User: The target is a PadR-family transcription regulator N-terminal domain-containing protein from Cytophagales: MKKLKLGAFEELVLLTTGVLQDNAYGVTIKLELEEQLNKSISLGALYSALQRLEEKGWVNSRIGGITEKQGGRRKQYFDITKEGMSILDEVRAMRNSLFDRLPQAKINLIKP

The starting antibody Fv is: VH: QVQLQESGPGLVKPSETLSLTCTVSGFSAWYFAIHWVRQAPGKGLEWLGVIEPDRITYYNTPFTSRLTISVDTSKNQFSLKLSSVTAADTAVYYCARGLRDSLDHWGQGTLVTVSS VL: EIVLTQSPDFQSVTPKEKVTITCRASQSVGTSLHWYQQKPDQSPKLLIKHASTLESGIPSRFSGSGSGTDFTLTINSLEAEDAATYYCQQQEDVPLTFGQGTKLEIK

The predicted pose of the binder on its target:
């Protein structure tokens, strides 16, 4: 089987879901991502990413809260799992390791 | 920490508009649903409506023509306006934070009396 | 709309007794039922969410059970500070509705 990996957008969605804790659903995740990225995020792309994260076991979902009818649908809440937290920590550690190996002289030259 | 505080005039004349403010702290109004609930003296709790993070509002059926719920996210303030009030609208009015389908934090409540 | 009927309406109780309050819904609410405590001259306070989950900071003598239409709030060993009115509330369908309340007083 092909090993599943965390895409860049999936990582942002997973982080945002974790940050929102018990208040994570499509609308709130979208609002937080758009605030952080200062750009529009399609709800369709967001739900596709959330579905892939759930398939990988990095989030769980639960149907809850009343969202009055713009389609008669309930909120779908997402919770980051222990496995989801672990993958975020691993990716962060790997990125930090690579970043720390950047030549410090070149980093300092780009500062004004 | 998480706090909600209702404020507004305690006395309103019949046929006028009841106007209340809910000031919140310890969380961002941007990301939470805020509900309004009232309780007539000696009576039970009655849900009035909610404003969701996407600014969509839902009102209990008897209030759809009279009730307006809004938010100013820059001030962390929510507003309730109930028009054409009668003595039947005399109650303690609460704002409450919605988190995962429950009302996990409530304001202290403010009594509004409708009297001529 | 979903009607919630609590039983009893009122109960006078002795400290350390086990107290049981029921809530019956006119149609299934799954586990979308919550319990609130309201002491005299205070706002409601969330006790139990989603039928059986104890809210943080609530004493372990409180518990909830049930699903569908029949729900129970239990206070295992009543303390004097538990004198209050208790409300169930459903969030399965709009409008949100509350039970009529159950008032507990200390003998």
């Amino acid at each position: 089987m092909k090993k599943l990996k965390l895409g860049a957008f999936e990582e942002l969605v997973l982080l945002t879901t974790g940050v929102l804790q018990d208040n994570a659903y499509g609308v709130t995740i979208k609002l937080e991502l758009e605030e952080q990225l200062n750009k529009s995020i399609s709800l369709g792309a967001l739900y596709s990413a959330l579905q892939r994260l759930e398939e990988k076991g990095w989030v769980n979902s639960r149907i809850g809260g009343i969202t009055e009818k713009q389609g008669g649908r309930r909120k779908q809440y997402f919770d980051i799992t222990k496995e989801g937290m672990s993958i975020l920590d691993e990716v962060r550690a790997m990125r930090n390791s690579l970043f720390d190996r950047l030549p410090q002289a070149k980093i300092n030259l780009i500062k004004p | 920490q998480v706090q909600l505080q209702e404020s507004g005039p305690g006395l309103v004349k019949p046929s006028e508009t009841l106007s209340l403010t809910c000031t919140v702290s310890g969380f961002s109004a941007w990301y939470f649903a805020i509900h309004w609930v009232r309780q007539a003296p000696g009576k039970g709790l009655e849900w009035l409506g909610v404003i969701e993070p996407d600014r969509i509002t839902y009102y209990n059926t008897p209030f759809t023509s009279r009730l307006t719920i809004s938010v100013d996210t820059s001030k962390n303030q929510f507003s309730l306006k109930l028009s054409s009030v009668t003595a039947a609208d005399t109650a303690v009015y609460y704002c409450a934070r919605g988190l995962r389908d429950s009302l996990d934090h409530w304001g202290q409540g403010t009594l509004v009396t409708v009297s001529s | 709309e979903i009607v919630l009927t609590q039983s009893p309406d009122f109960q006078s109780v002795t400290p350390k007794e086990k107290v049981t309050i029921t809530c019956r819904a006119s149609q299934s609410v799954g586990t979308s039922l919550h319990w609130y405590q309201q002491k005299p001259d205070q706002s409601p306070k969330l006790l139990i969410k989603h039928a059986s989950t104890l809210e943080s900071g609530i004493p372990s003598r409180f518990s909830g059970s049930g699903s569908g239409t029949d729900f129970t709030l239990t206070i295992n060993s009543l303390e004097a500070e538990d004198a209050a009115t208790y409300y169930c509330q459903q969030q399965e369908d709009v409008p949100l509705t509350f039970g009529q309340g159950t008032k507990l007083e200390i003998k």

Where do they meet?

Model: The site spans a helix carrying T28, L31 and E32, strand residues R74, K75, Y77 and D79, and loops at D22–N23 and G65–R73. Target residues have no prefix; H: and L: mark the antibody's heavy and light chains, each numbered sequentially. Every structure and binding effect here is computed, not measured.

User: What do H:P53T and H:Y58I do to the start?

Model: They are predicted to be severely damaging. In the starting CDR-H2, H:P53 rests against T28, while H:Y58 lies along T67 and E68 and hydrogen-bonds to the E68 backbone. The variant cannot be placed reliably, so its contacts are unknown. The start remains the working design.

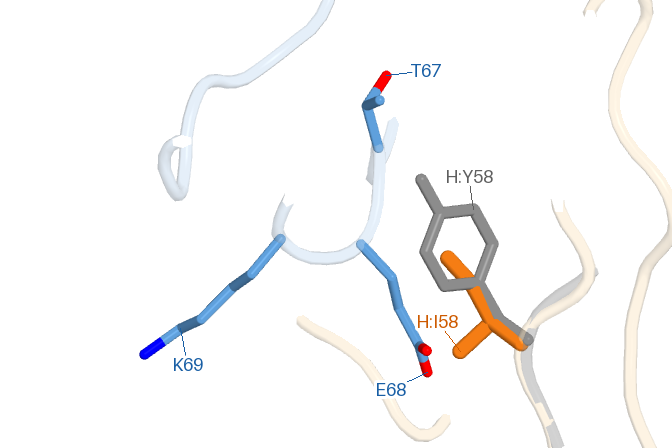
H:Y58I overlaid on the earlier pose near T67, E68 and K69, with the old side chain gray, the new one orange and target residues blue. In every panel, a dashed line is a polar contact in that particular model; the text counts only contacts that most of the models share.

User: What about H:Y58H with H:D101Q?

Model: This variant scores far below the working design and has no dependable pose. H:D101 in CDR-H3 normally hydrogen-bonds to Y77 and the G65 backbone. A longer, neutral amide may suit those partners poorly, though either edit could be responsible.

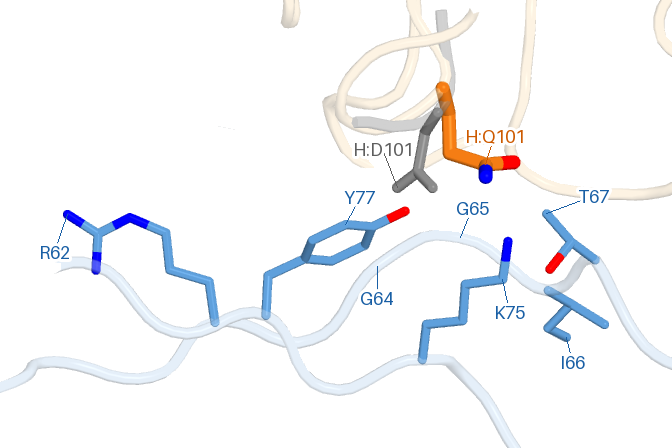
H:D101Q near G64, G65 and Y77.

User: And H:E52Q with H:R100H?

Model: They underperform badly in silico. H:E52 ordinarily forms a salt bridge with K75, as H:R100 does with D79. The new geometry is uncertain, but largely neutral replacements would presumably give up those attractions.

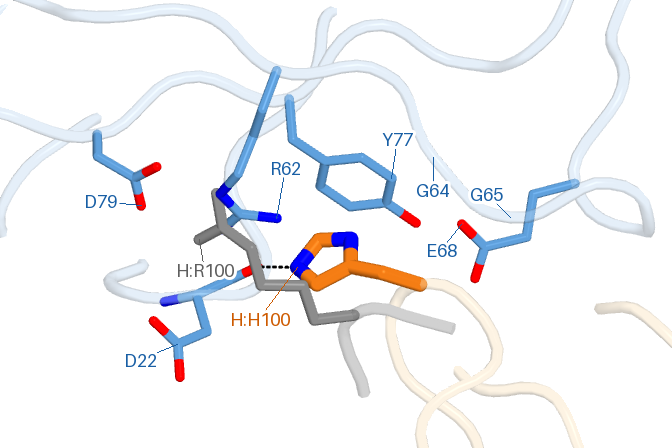
H:R100H near D22, Y77 and D79.

User: How do H:Y31L and H:I56S fare?

Model: The modelled interaction gets much stronger, and this becomes the working design. In CDR-H1, leucine keeps the backbone hydrogen bond to N23 and trades tyrosine's contacts with L31 and E32 for T28. Neighbouring H:W30 gains E32 and E35, although H:E52 loses Y25 and H:D54 loses V27. The smaller residue may let the loop settle against the helix. Position H:56 makes no lasting contact either way, but could still contribute.

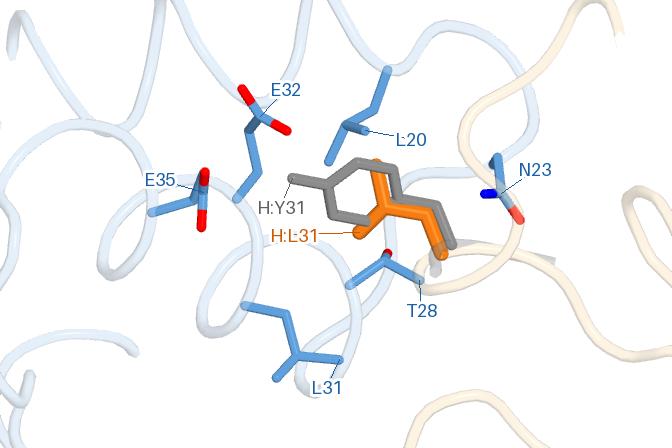
H:Y31L near N23, T28, L31 and E32.

User: What happens with H:Y58H and H:G98E?

Model: The pair scores above the working design, and both edits are kept. Histidine gives up tyrosine's contacts along T67–K69, while glutamate adds a salt bridge from CDR-H3 to K75. That new charge pairing plausibly outweighs the loss.

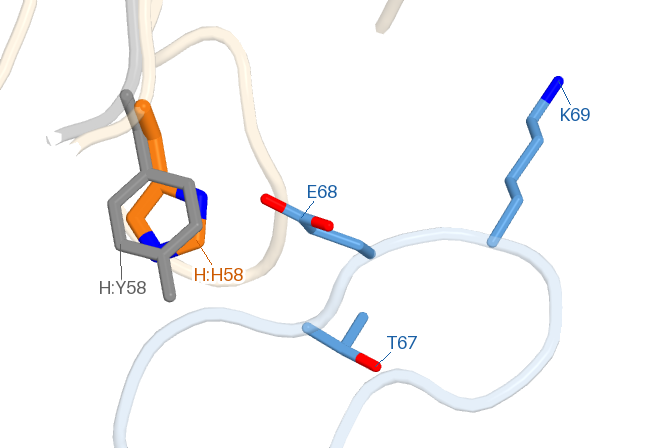
H:Y58H beside T67, E68 and K69.

User: How about H:D101E with L:V94R?

Model: They are predicted to be tolerated, scoring about level, so the working design stays. Glutamate keeps the G65 hydrogen bond but drops the one to Y77. In CDR-L3, arginine stays against I66 and pairs with E68, while L:E92 loses its backbone bond to R74. Gains and losses may cancel.

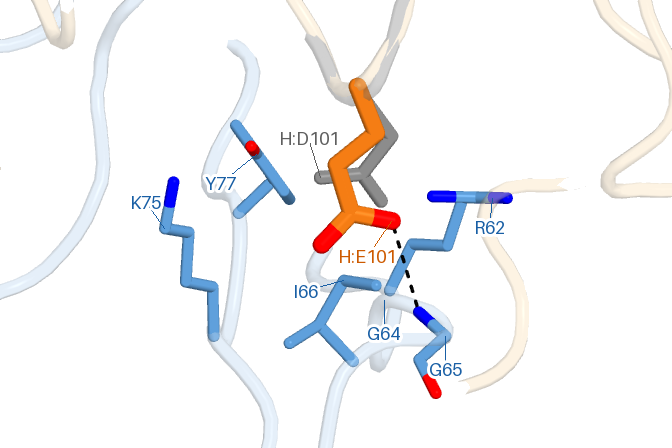
H:D101E beside G64, G65 and Y77.

User: What do H:E52W and H:D101F do?

Model: The modelled interaction gets much weaker. Tryptophan exchanges the K75 salt bridge for contact with E68. Phenylalanine still meets G64 and Y77, but without aspartate's hydrogen bonds. Aromatic bulk seems a poor substitute for these polar interactions.

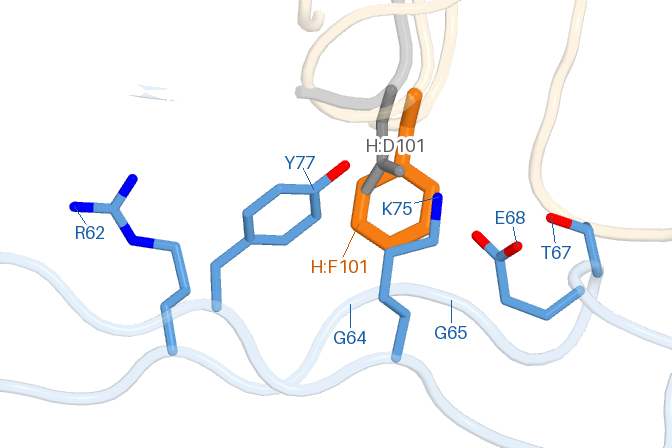
H:D101F with G64, G65 and Y77.

User: And H:P53L with L:E92A?

Model: This variant falls far below the working design in silico. Leucine extends beyond T28 to V27 and L31, while alanine touches I66 and loses the salt bridge and backbone bond to R74. The extra contact apparently cannot replace the R74 pairing, proline's rigidity, or both.

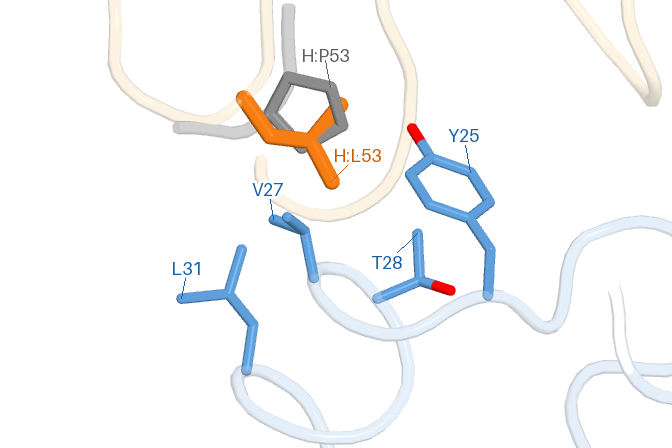
H:P53L near V27, T28 and L31.

User: How does H:H58R with H:E98I compare?

Model: It scores below the working design. Arginine reaches E68 and hydrogen-bonds to the T67 backbone, where histidine had no stable partner, but isoleucine only grazes K75. This suggests the lost salt bridge matters more than the added loop contacts.

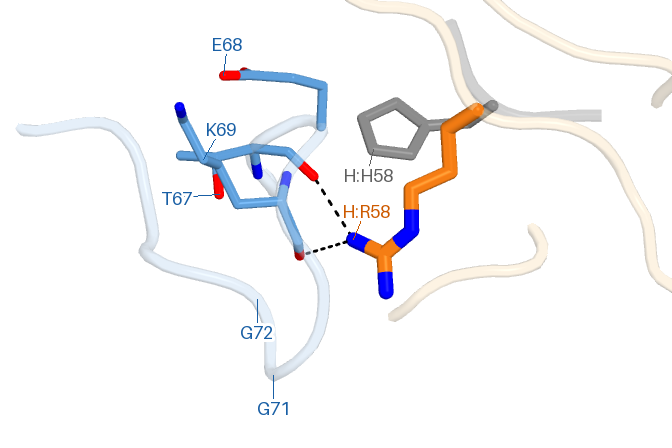
H:H58R near T67 and E68.

User: What about H:L31E and H:F32S?

Model: They are predicted to be strongly damaging. Glutamate retains the backbone bond to N23 but puts a negative charge beside E32, where leucine made close contact, so repulsion is likely. Serine loses most of phenylalanine's contact with N23, and H:W30 parts from target L31.

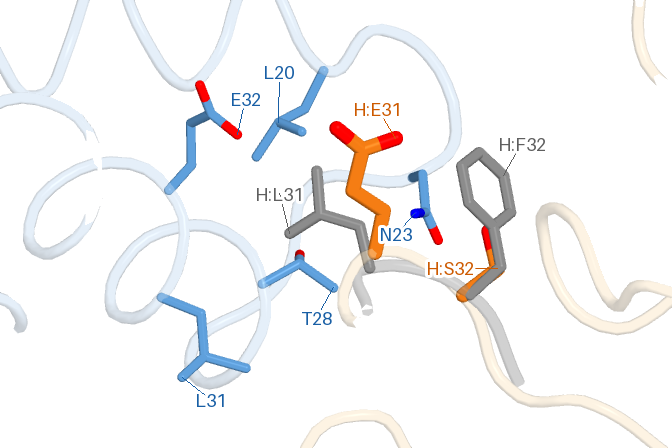
H:L31E and H:F32S near N23, T28 and E32.

User: And H:L31Y with H:E52V?

Model: The modelled interaction gets weaker. Tyrosine regains its hydrogen bond to E32, but H:W30 loses E32 and E35, again suggesting that a large neighbour hinders it. Valine cannot pair with K75, and a new bridge from H:D101 to that lysine apparently does not compensate.

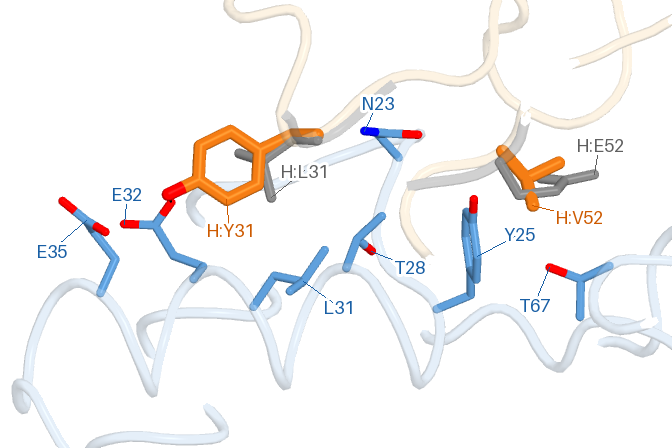
H:L31Y and H:E52V with L31, E32 and T67 of the target.

User: What comes of L:D93Y and L:V94Y?

Model: They are predicted to be advantageous and join the working design. L:Y93 keeps T67 and adds Q70; L:Y94 keeps I66 and adds G72. The L:E92 backbone switches its hydrogen bond from R74 to the T67 backbone, and H:D54 gains a salt bridge with R73. Broad rings probably fit well against this glycine-rich loop.

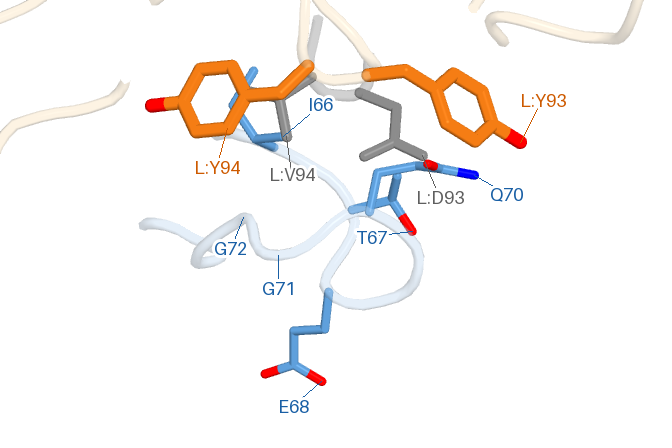
L:D93Y and L:V94Y beside I66, T67, Q70 and G72.

User: How do H:L99F and L:L96G fare?

Model: They score far below the working design. Phenylalanine meets D22 and N23 just as leucine does, and glycine removes only a glancing touch on I66, so direct contacts explain little. Elsewhere, salt bridges rearrange around R73 and H:R100 loses its bridge to D22, perhaps reflecting shifted loops.

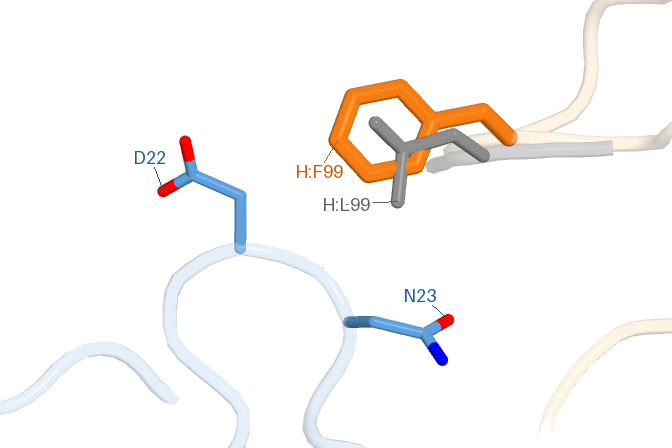
H:L99F beside D22 and N23.

User: What about H:L99V with L:Y94Q?

Model: That pair underperforms in silico. The shorter valine keeps D22 but misses N23. Glutamine leaves I66 and G72 and merely brushes E68, while L:E92 and L:Y93 lose their hold on T67. Thinner coverage of either target loop could explain the drop.

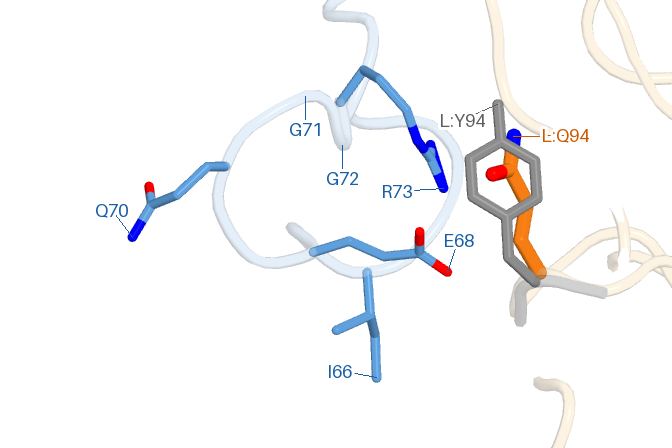
L:Y94Q near I66, E68 and G72.

User: And H:D54W with H:R100L?

Model: The modelled interaction weakens sharply. Tryptophan lies against Y25 and V27 instead of pairing with R73. Leucine still meets D22 and Y77 but lacks arginine's bridges to D22 and D79, and H:E52 also loses K75. Hydrophobic contact seems unable to replace matched charges here.

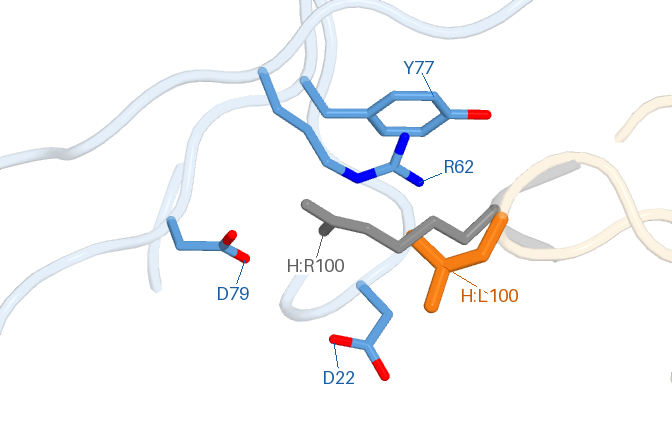
H:R100L with D22, Y77 and D79.

User: What is the effect of H:P53T and H:D54N?

Model: They score below the working design. Threonine swaps proline's T28 contact for a hydrogen bond to Y25, and asparagine only skims V27 and R73. As asparagine resembles aspartate in size, the missing charge is a plausible cause, as is a looser CDR-H2.

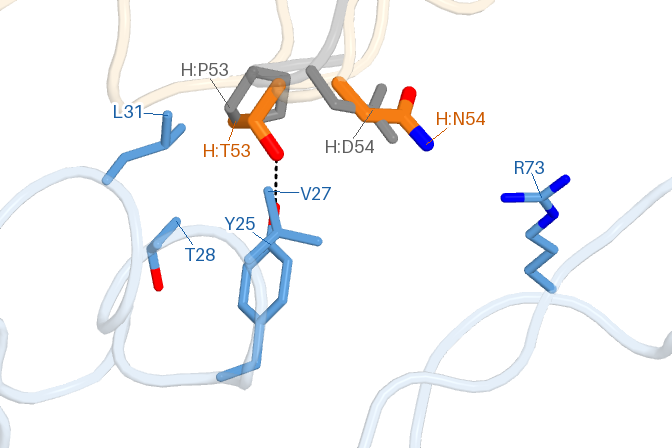
H:P53T and H:D54N near Y25, T28 and R73.

User: How about H:P53L with L:Q91I?

Model: The combination is predicted to be highly damaging. Leucine contacts V27 in place of T28, and the bridge from H:D54 to R73 disappears. Position L:91 stays at the fringe of G65 and I66 with either residue. Proline may help aim H:D54, though the light-chain edit could matter too.

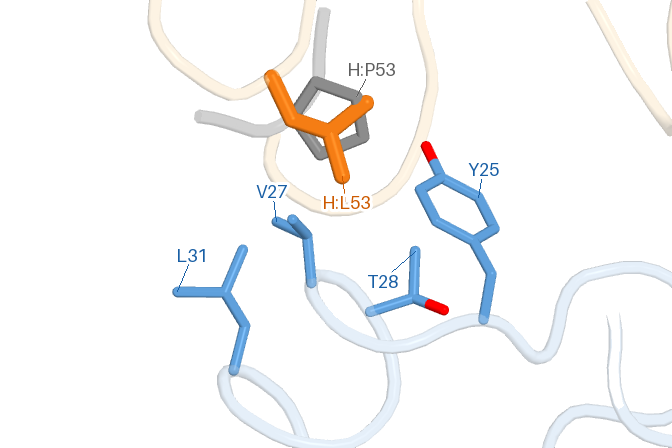
H:P53L beside Y25, V27 and T28.

User: And H:H58S with L:Y94V?

Model: This variant underperforms the working design in silico. Serine loses only a faint contact with G71, whereas valine meets R73 in place of I66 and G72. Hydrogen bonds from H:D101 to G65 and L:E92 to T67 also vanish, suggesting the tyrosine helps hold the target loop in position.

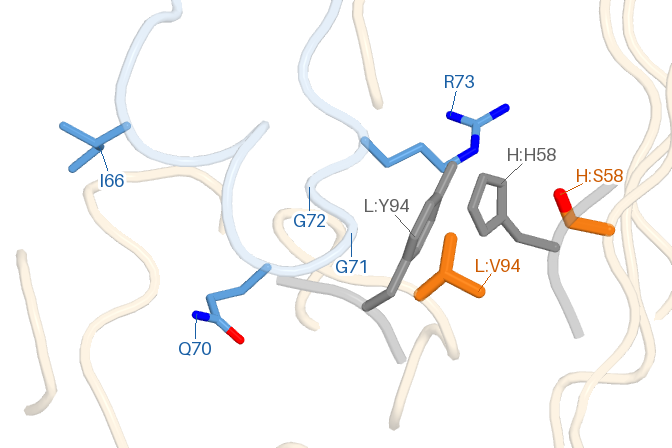
L:Y94V and H:H58S near I66, G71, G72 and R73.

User: Which design comes out best overall?

Model: The working design carrying H:Y31L, H:I56S, H:Y58H, H:G98E, L:D93Y and L:V94Y scores far above the start, with a confidently predicted interface. Its sequence is: VH: QVQLQESGPGLVKPSETLSLTCTVSGFSAWLFAIHWVRQAPGKGLEWLGVIEPDRSTHYNTPFTSRLTISVDTSKNQFSLKLSSVTAADTAVYYCARELRDSLDHWGQGTLVTVSS VL: EIVLTQSPDFQSVTPKEKVTITCRASQSVGTSLHWYQQKPDQSPKLLIKHASTLESGIPSRFSGSGSGTDFTLTINSLEAEDAATYYCQQQEYYPLTFGQGTKLEIK

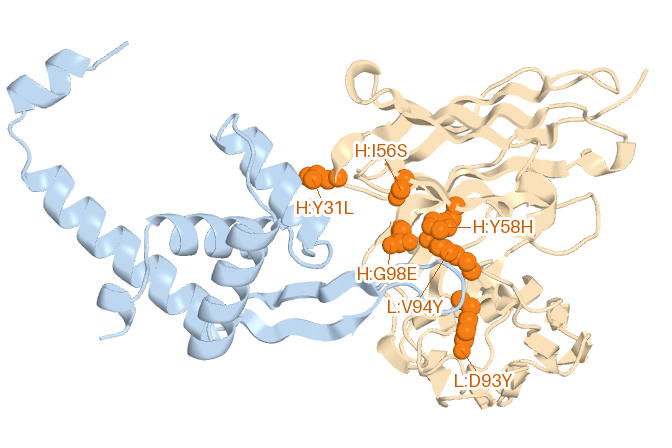
The whole final complex, with the target pale blue, the binder pale orange and side chains that differ from the start as orange spheres.

User: So what does this target want from a binder?

Model: The predictions favor matched charges flanked by well-fitting hydrophobic and aromatic side chains, although paired edits leave individual contributions uncertain. Acids at H:52 and H:98 engage K75, while H:D54 pairs with R73, which also hydrogen-bonds to H:S56 in the final model. L:E92 meets R74, and H:R100 bridges D22 and D79. An acid at H:101 suits the G65 backbone, with aspartate also bonding to Y77.

Along the helix, the models favor tryptophan at H:30, leucine at H:31 and proline at H:53, with H:F32 and H:L99 covering the D22–N23 loop. Tyrosines at L:93 and L:94 suit the stretch from I66 to G72.

They disfavor an acid facing E32, replacing the CDR-H2 proline, and trading salt bridges or the H:D101 hydrogen bonds for hydrophobic bulk.